The target is S100-A5, a small calcium-binding protein of the EF-hand family. Its site is a largely hydrophobic surface formed by several helices and a connecting loop, with charged residues at the edges. The binder is a helical miniprotein of 86 residues.

Target sequence: METPLEKALTTMVTTFHKYSGREGSKLTLSRKELKELIKKELCLGEMKESSIDDLMKSLDKNSDQEIDFKEYSVFLTMLCMAYNDFFLEDNK

Starting binder: SSAKFIRKIQKLKIVIILLIIKILRSKSKKDKRRLLRILRKNVRVLRKMIRTGRDPKDELQDVVDDSRDFLGDNEDFQDFVEEVNQ

Predicted structure:
């Protein structure tokens, strides 16, 4: 039986592969795939191209225009840390 | 009006991502600490909007003002400022 935390981890992993499998390397997200992931899965409006460029630049350590699972995981961790800080300040 | 509220939420989520980008690229520990405080305030306002379904106009303007130091020339941030001021 899958626990809620295991389900959350599985969702993060399956979400990456849902988008990385569409074009190019199946092990990485292209710029286009990252843009679609953010739009659809994080419920955002359309980000401007310059903002997507900045995000790619901050995540893409080896400058190959691809985001591997490690880099994607760092991004999600930063979001989690933001939510955690909020929770700690409001009331533990 | 409902569409306006949803657009504000969507744009605030983008601003949160922009702040994360700045944190990841910052080389100054002092700027990182300030960026984290600003990020926390933006996330707090987002949660309040989602939880209550209401625009906390003064608090939303406060996070716009705080974020401007780091995001002022970003086009998505400028769109957010316009949405907040409408």
């Amino acid at each position: 039986m899958e626990t809620p935390l295991e389900k959350a981890l599985t969702t993060m992993v399956t979400t990456f592969h849902k988008y990385s499998g569409r074009e190019g390397s199946k092990l990485t997200l292209s710029r286009k795939e990252l843009k679609e992931l953010i739009k659809k899965e994080l419920c955002l409006g359309e980000m401007k191209e310059s903002s997507i460029d900045d995000l790619m630049k901050s995540l893409d350590k080896n400058s190959d225009q691809e985001i591997d699972f490690k880099e994607y995981s760092v991004f999600l961790t930063m979001l989690c840390m933001a939510y955690n800080d909020f929770f700690l300040e409001d009331n533990k | 009006s409902s569409a306006k509220f949803i657009r504000k939420i969507q744009k605030l989520k983008i601003v949160i991502i922009l702040l994360i980008i700045k944190i990841l690229r910052s080389k100054s520990k002092k700027d990182k600490r300030r960026l984290l405080r600003i990020l926390r305030k933006n996330v707090r306002v987002l949660r309040k909007m989602i939880r209550t379904g209401r625009d906390p106009k003064d608090e939303l303007q406060d996070v716009v003002d705080d974020s401007r130091d780091f995001l002022g020339d970003n086009e998505d941030f400028q769109d957010f400022v316009e949405e907040v001021n409408q």

Nothing here is measured: the structures are predicted, and every effect on binding is a computed judgment of the modelled interface.

At the start, binder helix 1 lays a row of isoleucines and a leucine across target L44, M47, L55, F75, M78 and L79. Helix 2 faces the target's C-terminal stretch, from A82 to D90, and acidic residues on helix 4 meet target K48 and S51. Each mutant is made from, and compared with, the best design so far, called the parent.

The first mutant combines R44N and R47F on helix 2. Both arginines rest against target F86, and binder R44 also forms salt bridges with target E89 and D90. For this binder, the pair is predicted to be binding-neutral, so the parent stays. Both new side chains touch target F86, and F47 also reaches target Y83. The old salt bridges disappear while binder R51 picks up target D90, so gains and losses may cancel.

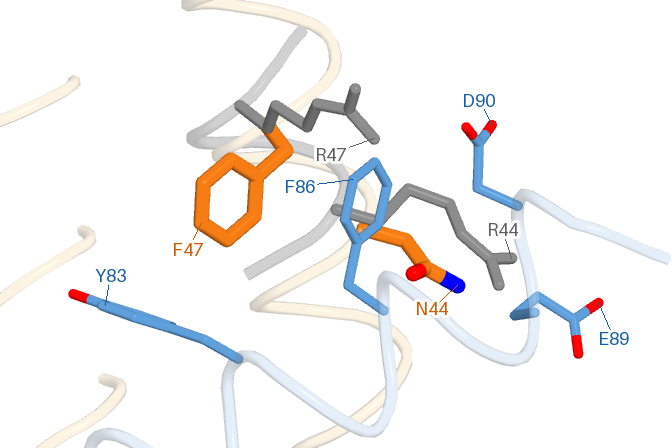
R44N and R47F, with old side chains in gray, new ones in orange, and target Y83, F86, E89 and D90 in blue. These views use one predicted model apiece and draw its polar contacts as dashes; the discussion ignores those that don't recur across predictions.

On helix 4, E75A comes together with D76T. Both original residues lie against target K48, and binder D76 also touches target M47 and hydrogen-bonds to the target's K48 backbone and S51. This variant is predicted to be a far weaker binder than the parent and is dropped. The model cannot place it reliably, so there are no new contacts to read. Losing the aspartate's hydrogen bonds is a plausible cause, though neither replacement is tested alone.

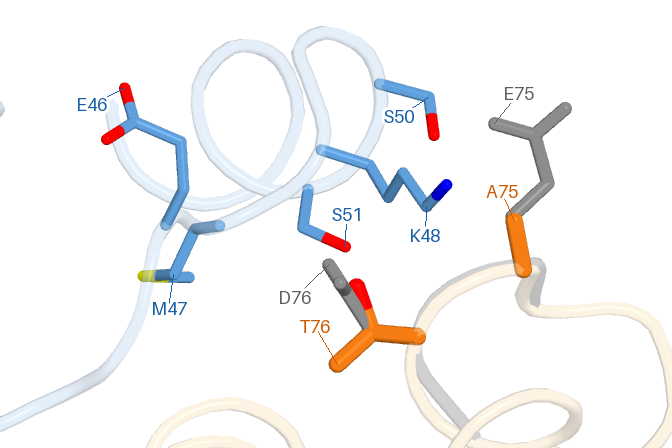
E75A and D76T laid onto the parent's pose, beside target E46, M47, K48, S50 and S51.

Q10R changes a helix 1 glutamine that leans on target L44. The computed outcome is a complex of about the same stability, and the parent is kept. The arginine only grazes target C43 and L44, which suggests that close packing here contributes little.

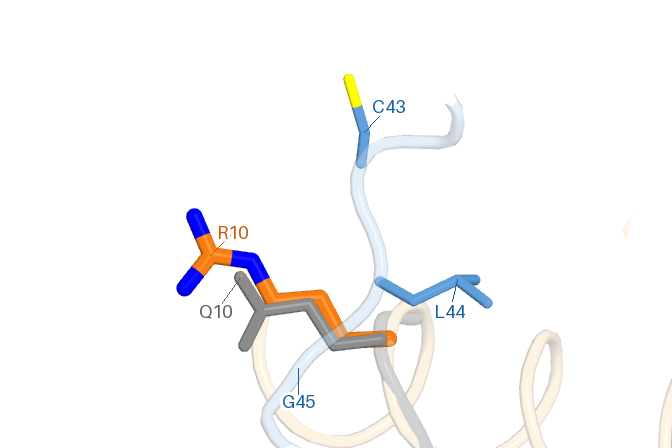
Q10R beside target C43, L44 and G45.

The next mutant pairs L39A with R47F on helix 2, where the leucine contacts target A82 and the arginine target F86. Predicted binding improves, and this becomes the parent. A39 hardly reaches target A82, while F47 lies against target Y83 and F86. Binder L36, R40 and R44 gain packing on target M81, A82 and E89, respectively. A smaller residue may let the helix settle closer, and a phenyl ring suits aromatic neighbours, but the credit belongs to the pair.

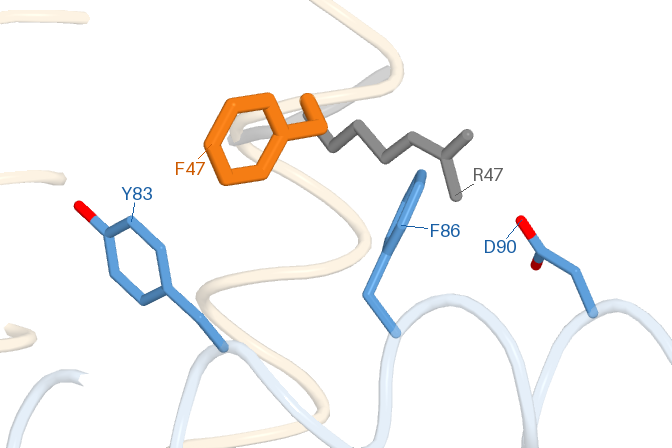
R47F beside target Y83, F86 and D90.

Between those positions, V43A shortens a valine that touches target A82 and Y83. The model says this strengthens the interface, so it is carried forward with L39A and R47F. The alanine keeps only target Y83, and binder L24 loses target M78. Lost contacts do not explain a gain, but perhaps the helices pass so closely here that a methyl group fits better than a branched side chain. Alanine also favors helix formation more than valine does.

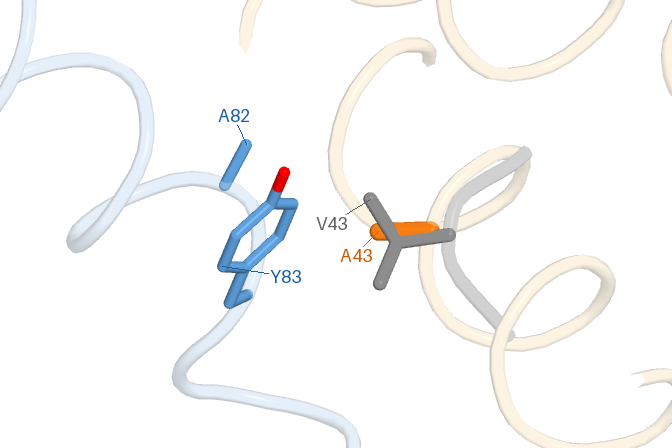
V43A beside target A82 and Y83.

I21Y replaces a helix 1 isoleucine that sits against target D54 and L55. For this binder, the tyrosine is predicted to hinder binding severely, and it is not kept. It retains those neighbours and adds target S58, while binder L24 loses S58 and binder Q10 loses target G45. The ring probably needs more room than is available and shifts the helix.

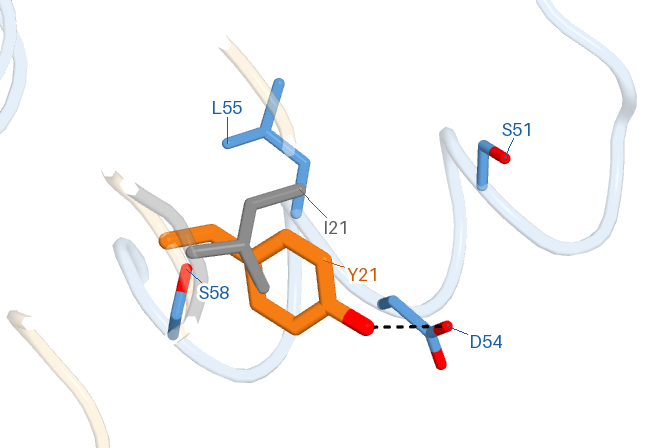
I21Y beside target S51, D54, L55 and S58.

E75D shortens a helix 4 glutamate that, in this parent, hydrogen-bonds to target S50. The variant is about the same as the parent in computed binding, so the glutamate stays. The aspartate rests against target K48 instead. Either acid seems acceptable near that lysine, and the hydrogen bond appears dispensable.

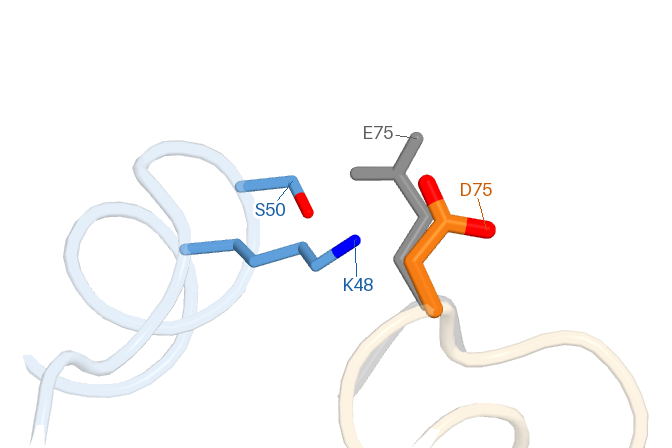
E75D beside target K48 and S50.

I16W enlarges a helix 1 residue that only brushes target L79 and A82. The predicted outcome is a greatly destabilized complex, and the parent stands. The tryptophan presses on target L79, A82 and Y83, but binder L36, R40 and A43 lose their packing on target M81, A82 and Y83. The indole seems to wedge helix 2 away, showing how a side chain can gain contacts at its neighbours' expense.

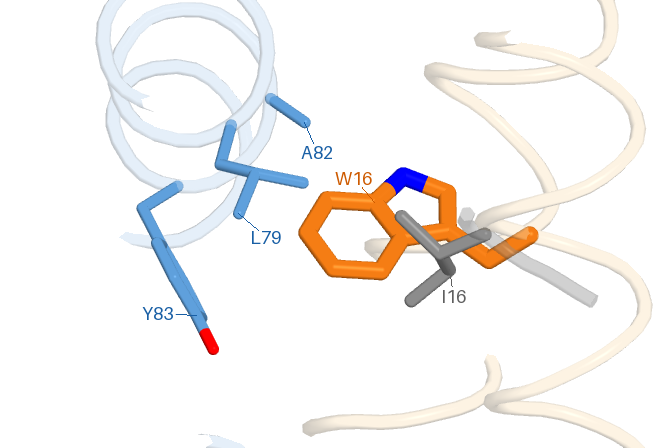
I16W beside target L79, A82 and Y83.

Another mutant combines I17Q on helix 1 with A39V on helix 2. The isoleucine contacts target M47 and F75, and the alanine scarcely meets target A82. Modelled binding worsens sharply, and both replacements are discarded. Q17 keeps only target F75. V39 now touches target A82, but the packing that binder L36 and R40 had gained is gone. A polar amide in a hydrophobic patch could be responsible, as could renewed bulk under helix 2.

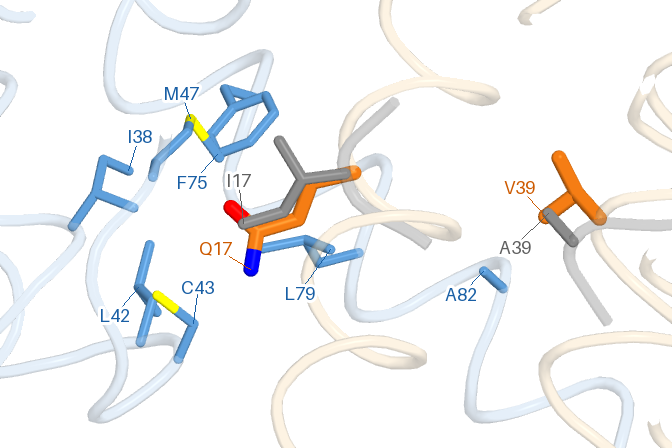
I17Q and A39V among target I38, L42, C43, M47, F75, L79 and A82.

I21K is tried with R51W. The isoleucine lies on target D54 and L55, while the helix 2 arginine touches target F86 and pairs with target D90. The model says the combination greatly weakens the interface, so it is set aside. K21 forms a salt bridge with target D54 and reaches target S58, which binder L24 again loses. W51 keeps target F86 but has no charge to offer. The new ion pair may not repay the cost of putting lysine on a partly hydrophobic surface, although the tryptophan could share the blame.

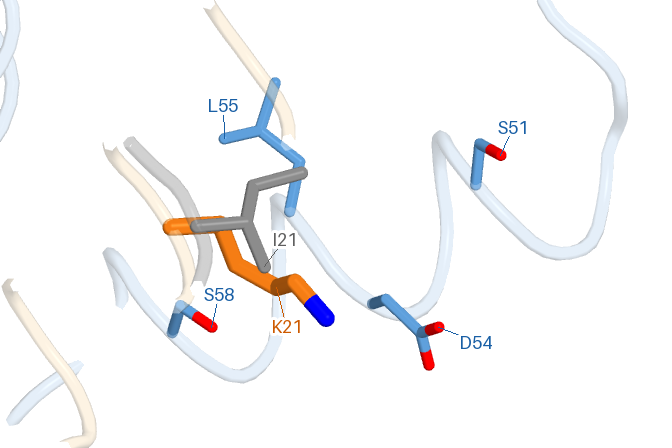
I21K beside target S51, D54, L55 and S58.

I14V and I17L exchange two helix 1 isoleucines for other aliphatic residues. Binder I14 touches target C43 and M47, and binder I17 touches target M47 and F75. For this binder, the pair is predicted to hinder binding severely, and both isoleucines stay. V14 trades target C43 for L44, and L17 adds target L55, while binder I20 loses target F75 and binder Q10 loses target G45. Both new side chains are still hydrophobic, so this patch seems sensitive to exact shape, though the loss cannot be assigned to either replacement.

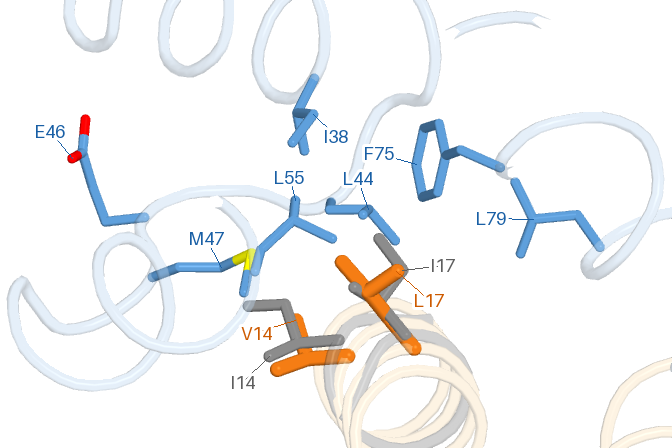
I14V and I17L among target I38, L44, E46, M47, L55, F75 and L79.

R51T changes only the helix 2 arginine that rests on target F86 and forms a salt bridge with target D90. This variant is expected to be a weaker binder than the parent, and the arginine is retained. Threonine makes only glancing contact with target F86, and probably lacks both the reach and the charge to serve this acidic edge.

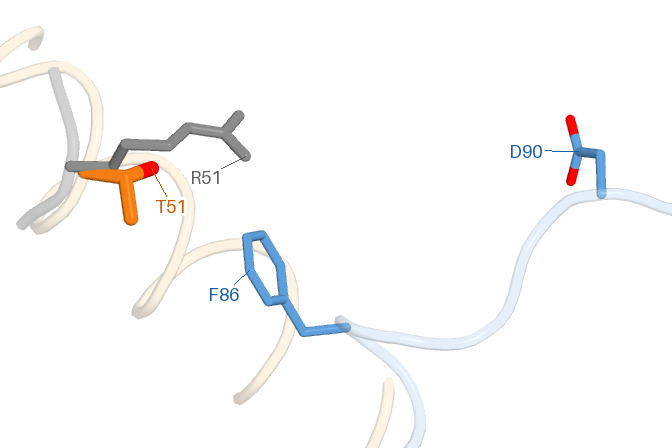
R51T beside target F86 and D90.

I21F puts a purely hydrophobic ring in place of the isoleucine on target D54 and L55. The computed outcome is a much less stable complex, and the mutant is dropped. The phenylalanine contacts target L55, S58, L59 and F75, and its backbone hydrogen-bonds to S58. However, binder L24 loses target S58 and binder L36 loses target M81. Since tyrosine fares similarly, size and shape are a likelier problem than polarity.

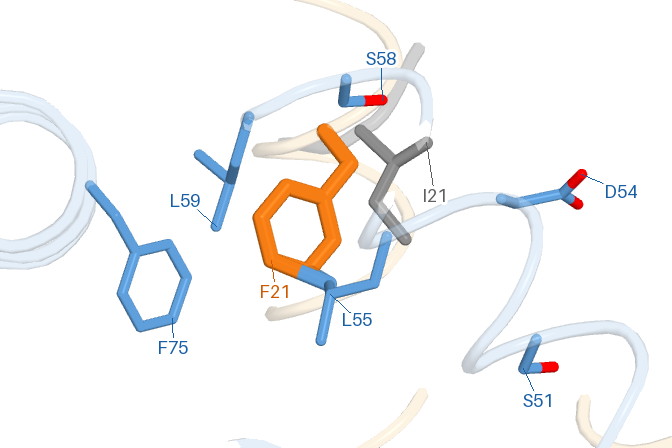
I21F beside target S51, D54, L55, S58, L59 and F75.

I21M and A43F change helices 1 and 2 together, at the isoleucine on target D54 and L55 and the alanine on target Y83. Modelled binding worsens greatly, and neither is kept. M21 touches target L55, S58 and F75, and F43 spreads over target A82, Y83 and F86. Binder I20 loses target F75, and binder L24 once more loses target S58. Either replacement could be crowding the interface.

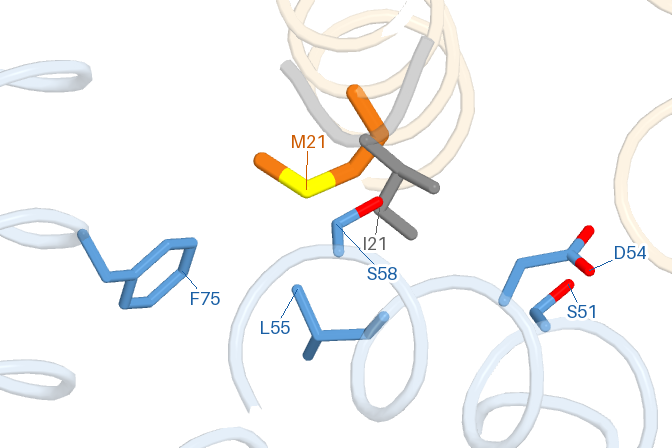
I21M beside target S51, D54, L55, S58 and F75.

S67D alters a helix 3 serine that has no persistent contact with the target. The model says this strengthens the interface, and the replacement joins the parent. The aspartate makes no lasting contact either. Elsewhere, binder L24 regains target M78, binder R44 trades its salt bridge with target E89 for packing on target D85, and binder R51 leaves target F86 and D90. These contacts do not clearly explain the gain, which may arise indirectly through the binder's own fold or charge.

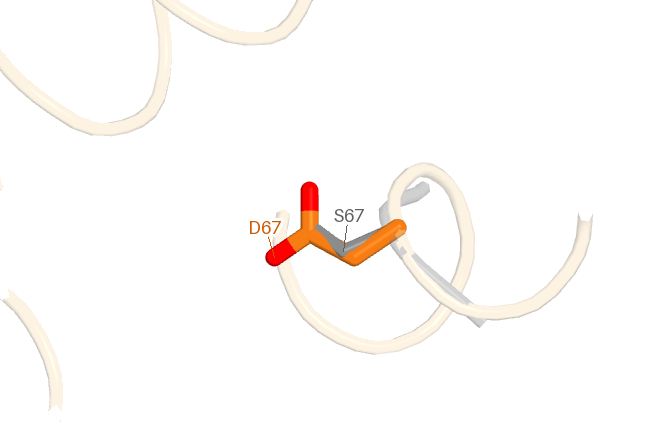
S67D, with no target residue near enough to be drawn.

R44N now appears alone, replacing the arginine that rests on target D85. For this binder, it is predicted to hinder binding, so the parent is unchanged. The asparagine hydrogen-bonds to target D85 and the backbone of target F86, but binder R40 loses its salt bridge with D85 and binder L24 loses target M78. Those losses may outweigh the new bonds. In the first mutant R47F may have masked such a cost, though the background differs.

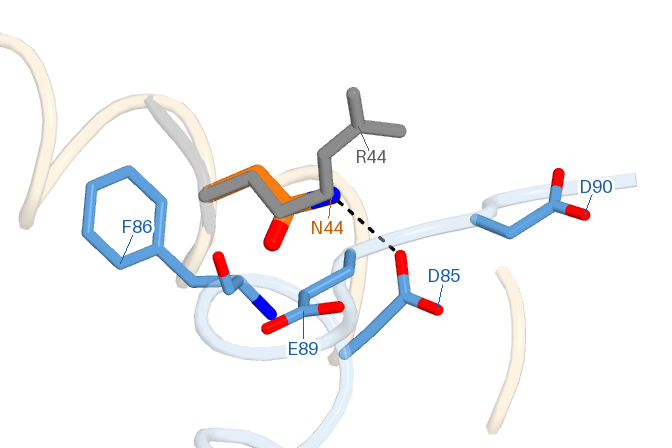
R44N beside target D85, F86, E89 and D90.

R25Y replaces a helix 1 arginine that forms a salt bridge with target D54 and touches target S58. The variant is computed to be a weaker binder than the parent, and it is not adopted. The tyrosine keeps target S58 and hydrogen-bonds to the backbone of target D54. Farther along the helix, binder I14 and I17 give up target C43 and M47, respectively, for target L44. A neutral hydrogen bond is probably a poor substitute for the charge pair.

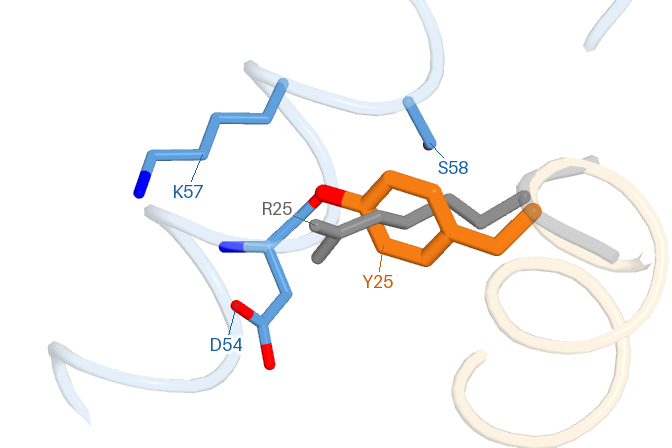
R25Y beside target D54, K57 and S58.

The best design overall carries L39A, V43A, R47F and S67D. Its interface is modelled with confidence, and it is predicted to bind far better than the starting design.

Final binder: SSAKFIRKIQKLKIVIILLIIKILRSKSKKDKRRLLRIARKNARVLFKMIRTGRDPKDELQDVVDDDRDFLGDNEDFQDFVEEVNQ

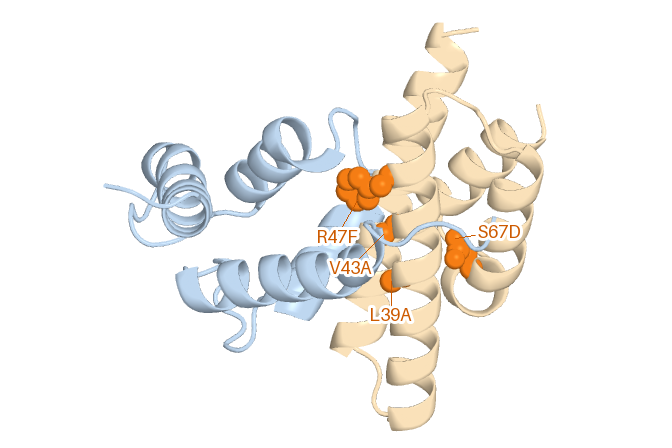
The whole final complex, with the target in pale blue, the binder in pale orange, and side chains that differ from the start as orange spheres.

The predictions favor a binder whose helix 1 presents medium-sized aliphatic side chains, with I14, I17, I20, I21, I23 and L24 covering the surface around target M47, L55, F75, M78 and L79. Isoleucine is preferred at binder position 21, where every alternative tried, alone or in a pair, reaches target S58 while binder L24 loses it. Aromatic rings there and tryptophan at binder position 16 are best avoided. Binder I14 and I17 are also worth keeping, although they are only tested in double mutants.

On helix 2, the predictions favor alanine at position 43, and alanine at 39 together with phenylalanine at 47, facing target A82, Y83 and F86. Around this core they favor arginine at binder positions 25 and 44, near target D54 and D85, and at 51, at least before S67D. On helix 4, binder position 75 accepts either acid, but removing the acids at 75 and 76 together, beside target K48 and S51, is strongly disfavored. Throughout, the modelled interface responds poorly to bulk that wins contacts for one residue while displacing those around it.